The target is a peptidylprolyl isomerase from a winged insect (Pterygota), a type of enzyme that interconverts the cis and trans forms of peptide bonds preceding proline. The site is a hollow lined with aromatic side chains and bordered by strands and loops that carry acidic, polar and nonpolar groups.

Target sequence: MVKKTLQGGVAIEDLKIGNGPVAKPGRMVSVYYIGRLKQNNKSFDSTQQGPGFKFRLGSNEVIKGWDLGVAGMKVGGKRKIVCPPHMAYGSKGSPPVIPPNSTLVFEVELKGVN

The starting design is a helical minibinder of 74 residues: MSAKEIKQLLLNMQKVVEKLVEDPSNKKLQKELKAIQKESAKYGDEIANNEELIHAHVRAMMYLQVWKARKAKQ

Backbone model:
């Protein structure tokens, strides 16, 4: 398992390498995921069924850590993405659930690229 | 409002935002969203202390970010 640090301090670790199409900026992607607060390991969100959560990669439709961390995944892959606050919800957080200055940990499975 | 009712409110928010993602400038849906947001804001403590409500809330907020990004492109 190779851990990498991306721009902005976003850390990734591939848990499984996929065999399908690669997620590139500009493409529509669909993901399953679990998100947790690093400080207490409590889950704040998940989508693990159905068509998945869909967004256009690289278009600010999701937090910056996802736009960086999902890029380069192949469909069928699973990746741990650790997002420092400035690559997530910053000093404001996302009340009432995500406190200010929260580091977020995601496990993301790439389900589709269009 | 009970936890089950709050969850339904948050699920309704998500459904409205999912429609807005596909039709970002729809004024009727924006008005509907604003009403749901106003009502859900009353229950911040309940949401923060219940895992199912936390998940429903954050899911709605993730769709909201998608909608705002798409609306900004119009």
């Amino acid at each position: 398992m190779v851990k990498k640090t991306l721009q902005g301090g976003v850390a990734i670790e591939d848990l499984k390498i996929g065999n399908g199409p690669v997620a590139k900026p500009g493409r529509m992607v669909s993901v399953y995921y679990i998100g947790r607060l690093k400080q207490n390991n409590k889950s704040f969100d998940s989508t693990q069924q159905g068509p998945g959560f869909k967004f256009r990669l690289g278009s600010n439709e999701v937090i910056k850590g996802w736009d960086l961390g999902v890029a380069g995944m192949k469909v069928g892959g699973k990746r741990k993405i650790v997002c420092p606050p400035h690559m997530a919800y910053g000093s404001k957080g996302s009340p009432p659930v995500i406190p200010p200055n929260s580091t977020l940990v995601f496990e993301v499975e790439l389900k589709g690229v269009n | 409002m009970s936890a089950k009712e709050i969850k339904q409110l948050l699920l309704n928010m998500q459904k409205v935002v999912e429609k807005l993602v596909e039709d970002p400038s729809n004024k009727k849906l924006q008005k509907e969203l604003k009403a749901i947001q106003k009502e859900s804001a009353k229950y911040g403590d309940e949401i923060a202390n219940n895992e199912e409500l936390i998940h429903a809330h954050v899911r709605a907020m993730m769709y909201l970010q998608v909608w705002k990004a798409r609306k900004a492109k119009q």

Nothing here rests on measurement; all structures and effects on binding are predicted.

The binder lays its third helix across the site. Binder M62 meets the target's aromatic Y33, F53 and W66. The earlier part of this helix faces target S43, F44, D45 and V97, and the later part faces the target loop bearing E61 and V62. From the second helix, binder I47 and A48 rest against target P96. Replacements always refer to binder positions.

The first mutant is V58I+Y63D; relative to the starting design, predicted binding deteriorates. Isoleucine at 58 keeps the valine's contacts with target F44, D45 and V97 and also reaches I98. At 63, the tyrosine lies against target F53, whereas aspartate hardly reaches it. A short, charged group is a poor partner for a phenyl ring, although this pair alone cannot assign the blame.

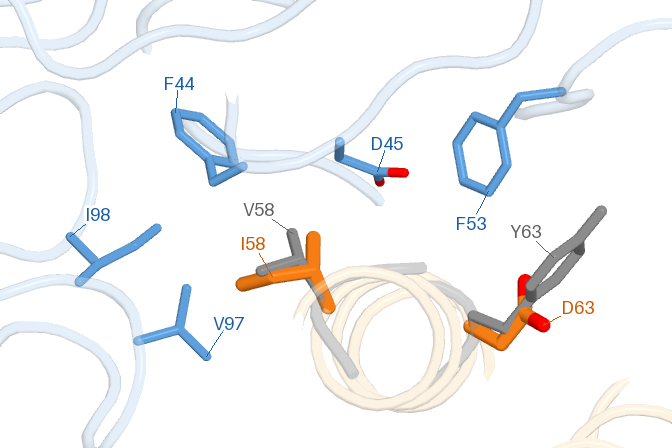
V58I+Y63D beside target F44, D45, F53, V97 and I98, with old side chains in gray, new ones in orange and target residues in blue. Each close-up shows one of several predicted models, with close polar atoms joined by dashes; the description keeps to bonds found in a majority of the models.

The I54F mutant is predicted to bind less avidly than the starting design. Early in the third helix, phenylalanine retains the isoleucine's contacts with target F44 and V97 and adds K42. Elsewhere, binder A48 gains a backbone hydrogen bond to target K42 and binder M61 meets target Y89, but binder R59 loses its hydrogen bond to target T47. The larger ring may shift how the helix sits.

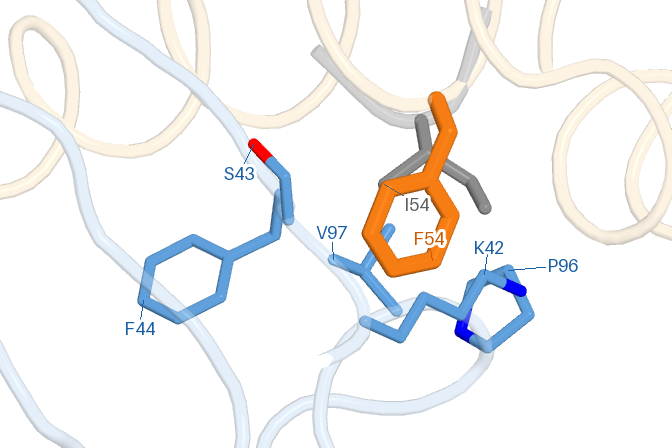
I54F with target K42, S43, F44, P96 and V97.

Relative to the starting design, H55M+Y63E seems to disfavor complex formation in the model. Binder H55 lies against target S43, F44 and D45 and hydrogen-bonds to both the side chain and backbone of S43. Methionine makes neither bond and only grazes F44 and D45. Glutamate at 63 still contacts target F53, so the clearest loss is at 55, though either replacement may contribute.

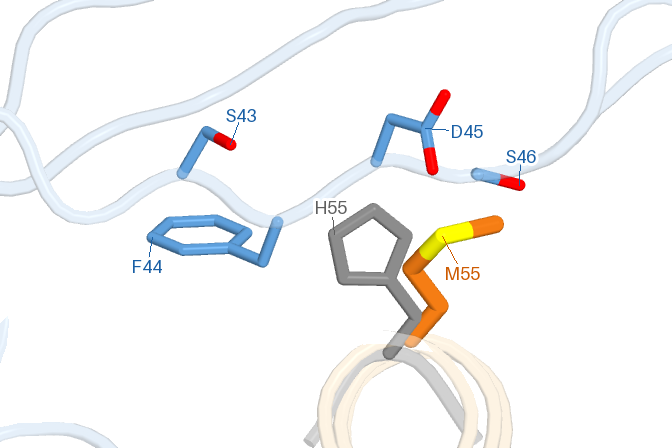
H55M with target S43, F44, D45 and S46.

Next comes I54L+Q65N, and computed affinity worsens. Leucine meets target F44 and V97 as isoleucine does. Binder Q65 rests on target E61 and V62 and hydrogen-bonds to the V62 backbone, but asparagine, one methylene shorter, loses that bond and merely brushes target E61 and Y89. Binder M61 gains contact with target Y89 and S94, while binder R59 loses its salt bridge to target D45 and binder M62 leaves target Y33. The disturbance thus extends beyond the replaced residues.

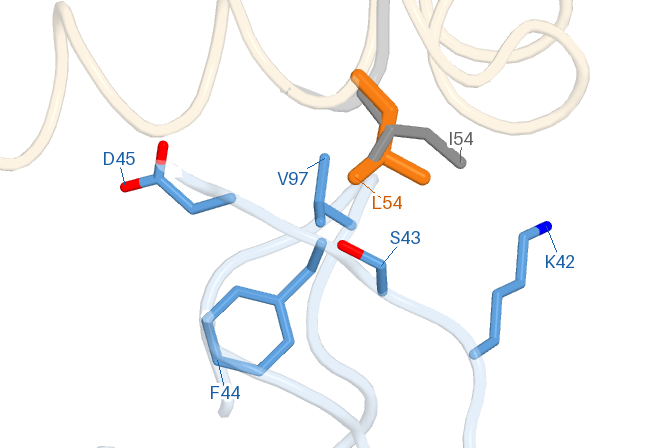
I54L with target K42, S43, F44, D45 and V97.

Once M61F+Q65M is introduced, the modelled interaction weakens. Binder M61 only skims target S94, whereas phenylalanine settles against target Y89. Methionine at 65 contacts target V62, I63 and Y89, and binder V66 gains a backbone hydrogen bond with target E61. However, the glutamine's bond to the target V62 backbone is gone, and the added nonpolar contact may not repay that loss.

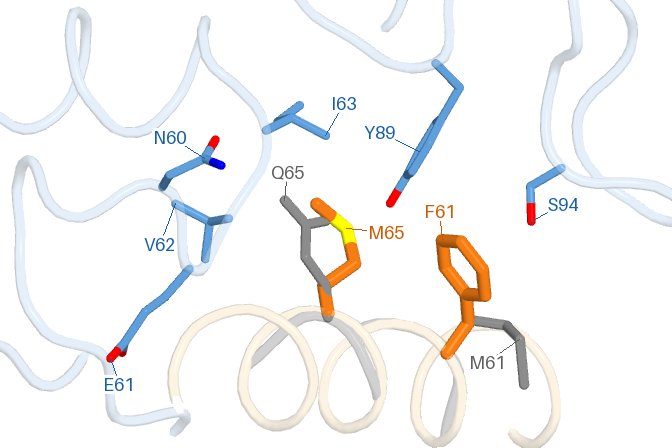
M61F+Q65M with target N60, E61, V62, I63, Y89 and S94.

E51H+Y63K weakens predicted binding. Position 51 trades a glancing contact with target S43 for histidine packing against target K42, and lysine at 63 stays on target F53. Binder Q65 gains a hydrogen bond to the target N60 backbone, while binder R59 loses one to target T47. A flexible lysine may cover the ring less well than tyrosine does, but its effect is not isolated.

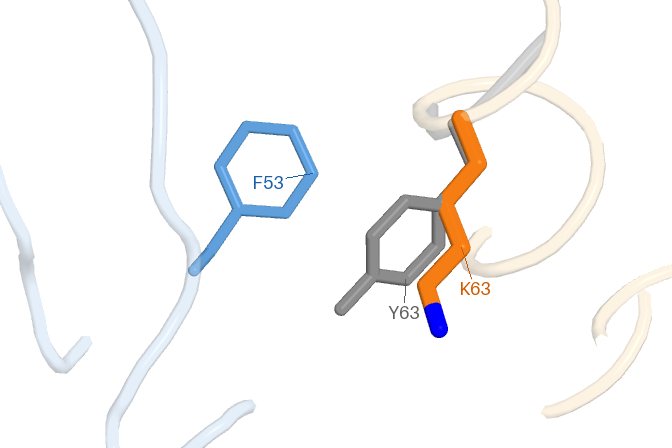
Y63K with target F53.

For V58I alone, predicted binding persists essentially unchanged, and the starting design remains the best design so far. The extra methyl group again adds target I98 to the contacts with F44, D45 and V97, without evident benefit. This helps interpret the first mutant: since V58I is tolerated, Y63D is the likely cause of that decline.

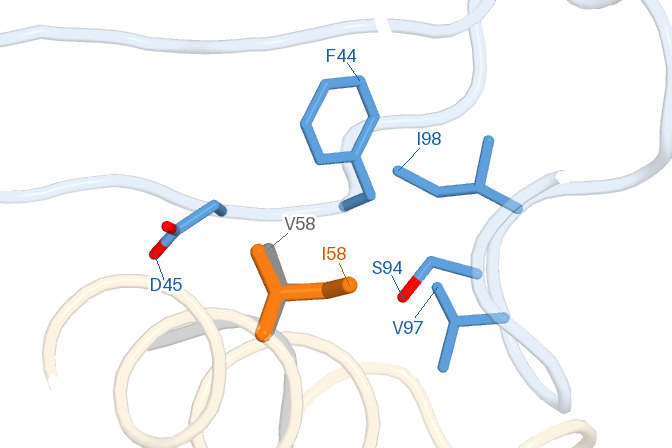
V58I with target F44, D45, S94, V97 and I98.

The E52K+K73R mutant is expected to bind more avidly than the starting design. Position 52 has no lasting contact with the target before or after. Near the binder's C terminus, K73 scarcely meets target S59, whereas arginine hydrogen-bonds to the S59 backbone and forms a salt bridge with target E61. Its guanidinium group can serve both partners, which plausibly outweighs the nearby positive charge of target R56, although E52K could also help. Both replacements are carried forward.

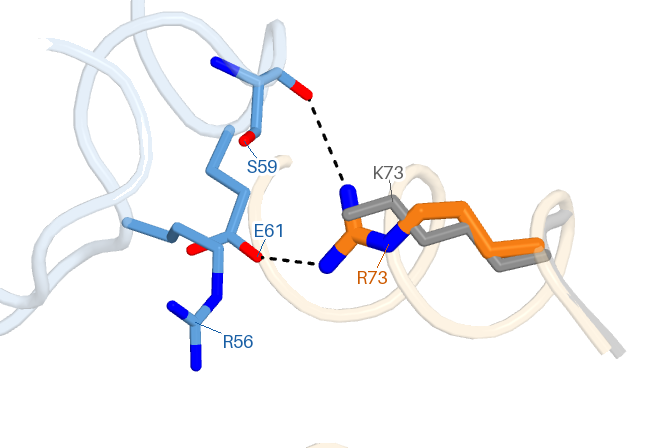
K73R with target R56, S59 and E61.

Relative to the best design so far, I54A is predicted to favor complex formation, and it is kept. Alanine gives up the contact with target F44 and retains the one with V97, so the contacts do not explain the gain. Together with the setback from phenylalanine, the result suggests that a small side chain fits more comfortably here. Alanine's strong preference for helices may help too.

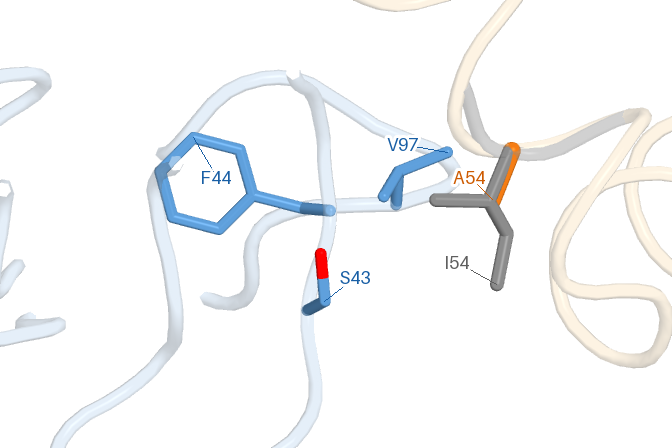
I54A with target S43, F44 and V97.

With H55E+Q65I, computed affinity worsens sharply. Glutamate at 55 exchanges the histidine's hydrogen bonds to target S43 for bonds to target S46, and it places a negative charge beside target D45. Isoleucine at 65 contacts target E61, V62 and Y89, but its side chain cannot bond to the V62 backbone. Charge repulsion and a lost polar anchor probably compound each other.

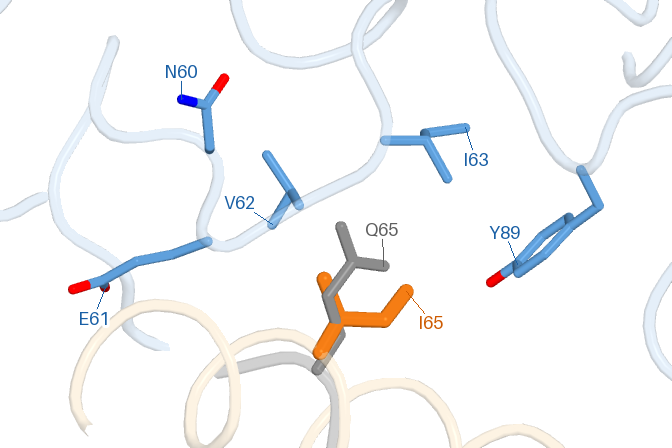
Q65I with target N60, E61, V62, I63 and Y89.

Once H55S+V66Y is introduced, the predicted interaction weakens greatly. The mutant cannot be placed reliably on the target, so only the old contacts offer clues. Serine may be too short to reproduce the histidine's bonds and packing around target S43. Binder V66 fits against target F53 and E61, where a tyrosine may be too bulky.

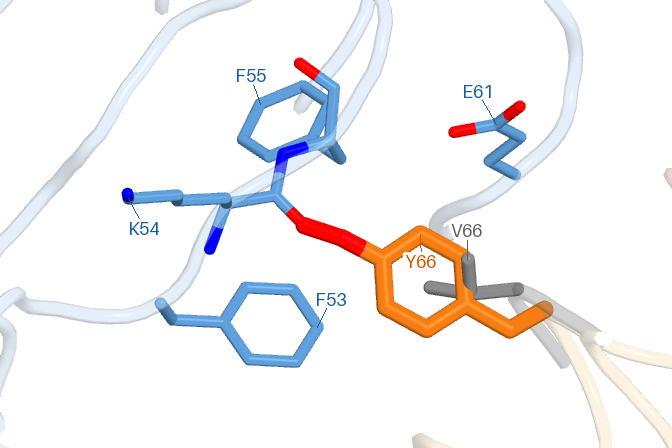
V66Y with target F53, K54, F55 and E61.

G44A+H57S weakens predicted binding. In the second helix, alanine at 44 firms up the glycine's faint contact with target P96. In the third, binder H57 lies against target P96 and V97, which serine hardly reaches. Binder M61 also gains contact with target Y89, but the additions apparently fail to replace the broad face of the histidine ring.

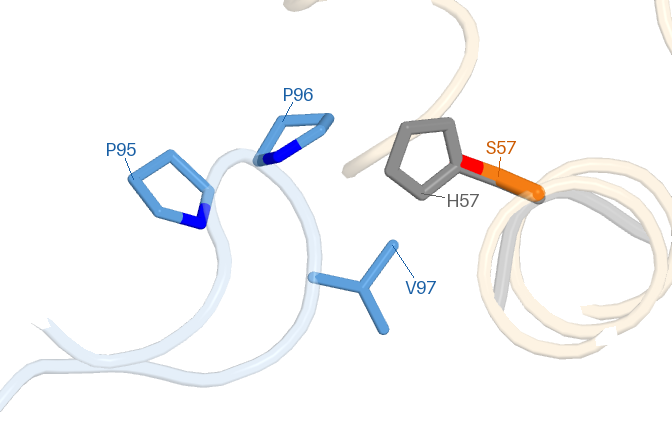
H57S with target P95, P96 and V97.

The next mutant is A69G; relative to the best design so far, predicted binding deteriorates. The alanine's methyl group rests on target E61, while glycine makes only marginal contact with target S59, N60 and E61. Glycine also tends to destabilize helices, so the cost may come from both lost packing and a looser backbone.

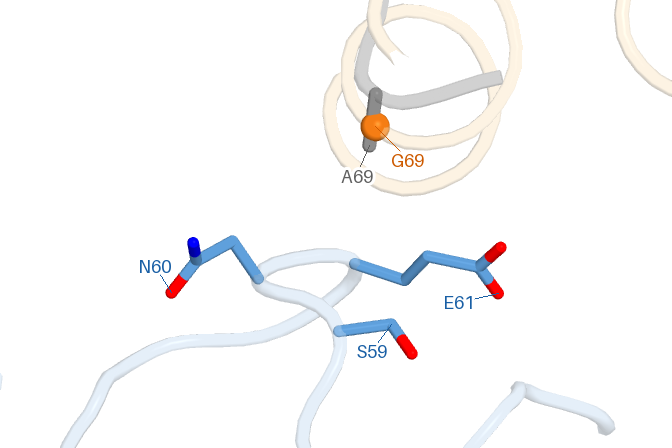
A69G with target S59, N60 and E61.

The Q65I+A69D mutant is expected to bind far less avidly than the best design so far. No trustworthy arrangement of the complex emerges. Judging from the earlier structure, isoleucine would remove the hydrogen bond to the target V62 backbone, and aspartate would put a negative charge where alanine touches target E61. Both mutants containing Q65I fare very poorly, but neither tests it alone.

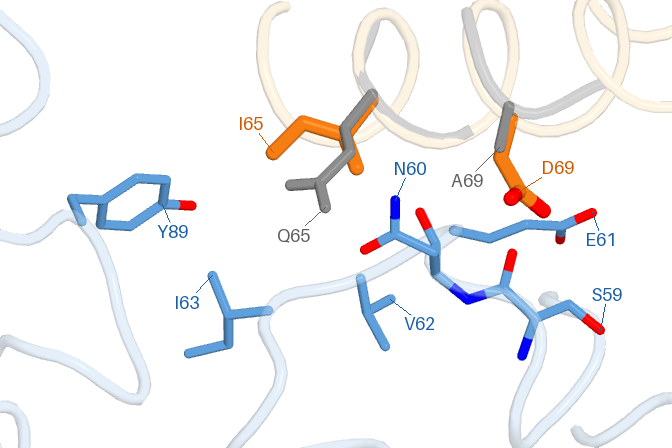
Q65I+A69D laid onto the earlier design's pose, with target S59, N60, E61, V62, I63 and Y89.

Relative to the best design so far, Q65H seems to leave modelled complex formation about the same, and glutamine stays. Histidine loses the hydrogen bond to the target V62 backbone but makes one to the N60 backbone, while lying against target E61, V62 and I63. Unlike asparagine, methionine and isoleucine, it shows a polar link to this loop, which may be why it is tolerated.

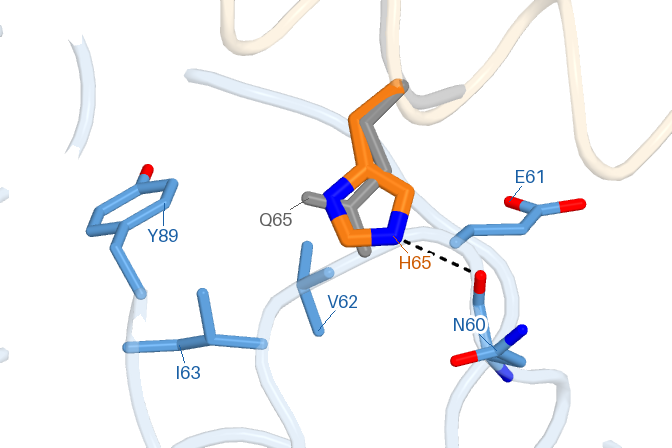
Q65H with target N60, E61, V62, I63 and Y89.

For Y63E+V66T, computed affinity worsens. Threonine keeps the valine's packing and backbone bond with target E61 and adds another hydrogen bond to that backbone, but it loses contact with target F53. Glutamate at 63 also slips almost clear of that ring. Although binder R59 now reaches target F53, the result suggests that nonpolar cover here is worth more than an extra hydrogen bond.

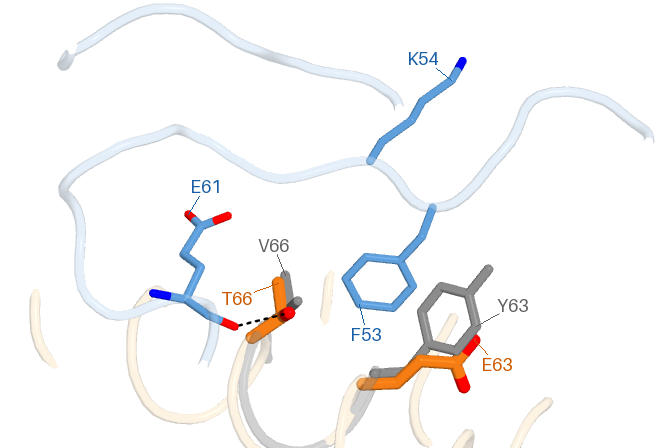
Y63E+V66T with target F53, K54 and E61.

Once M61H+R70M is introduced, the modelled interaction weakens markedly. Position 61 goes from a faint contact with target S94 to no consistent contact at all. Binder R70 lies along target E61 and forms a salt bridge with it, whereas neutral methionine only grazes it. The lost charge pair is the likelier cause, though a cost from M61H cannot be excluded.

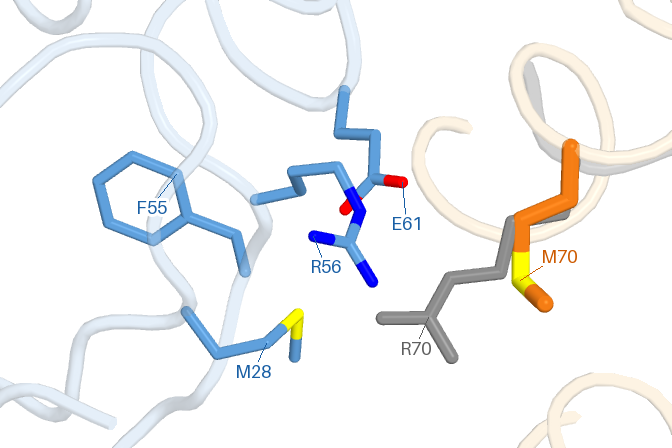
R70M with target M28, F55, R56 and E61.

R59H strengthens predicted binding and is kept. In the best design so far, the arginine forms a salt bridge with target D45 and a hydrogen bond to the target S46 backbone. Histidine instead sits against target D45 and hydrogen-bonds to both it and target Y33. A compact ring with two nitrogens may match this pair of partners well, and it has less flexibility to lose on binding.

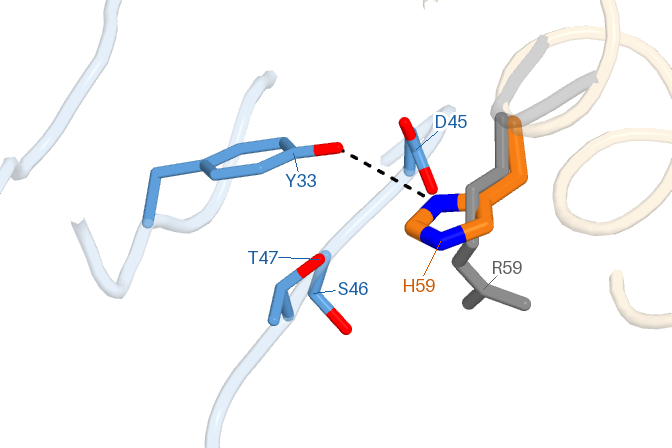
R59H with target Y33, D45, S46 and T47.

The best design overall carries E52K+I54A+R59H+K73R. It is predicted to bind far better than the starting design, and its interface is modelled with confidence. With R59H in place, binder E51 also hydrogen-bonds to target S43.

Final sequence: MSAKEIKQLLLNMQKVVEKLVEDPSNKKLQKELKAIQKESAKYGDEIANNEKLAHAHVHAMMYLQVWKARKARQ

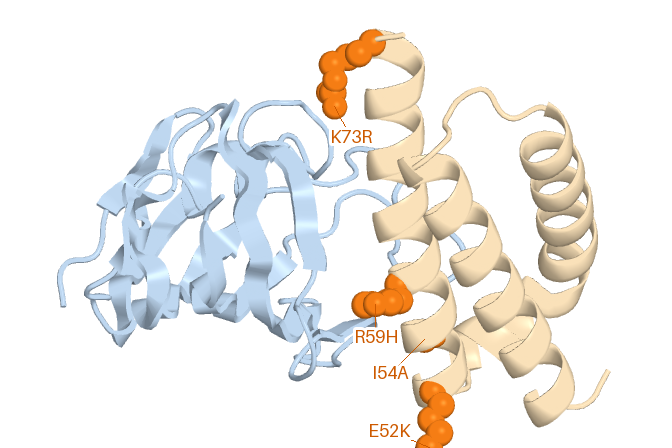
The whole final complex, with the target in pale blue, the binder in pale orange and the side chains of E52K+I54A+R59H+K73R as orange spheres.

The predictions favor a helix with a nonpolar center and polar anchors on either side. At the center, binder M62 meets the aromatic hollow, though it is never varied, and binder Y63 and V66 cover target F53. On one side, histidines at binder 55 and 59 hydrogen-bond to target S43, Y33 and D45, while binder H57 covers target P96 and V97. Alanine is preferred at binder 54, and either valine or isoleucine serves at 58. On the other side, the target's E61 loop favors arginines at binder 70 and 73, alanine at 69, and glutamine or histidine at 65 to bond with its backbone.

The predictions disfavor a large ring at binder 54 and glycine at 69. With less certainty, because the evidence comes from paired replacements, they also argue against charged residues at binder 63, a bulky or polar residue at 66, removal of the anchors at 55, 65 and 70, and acidic side chains beside target D45 or E61.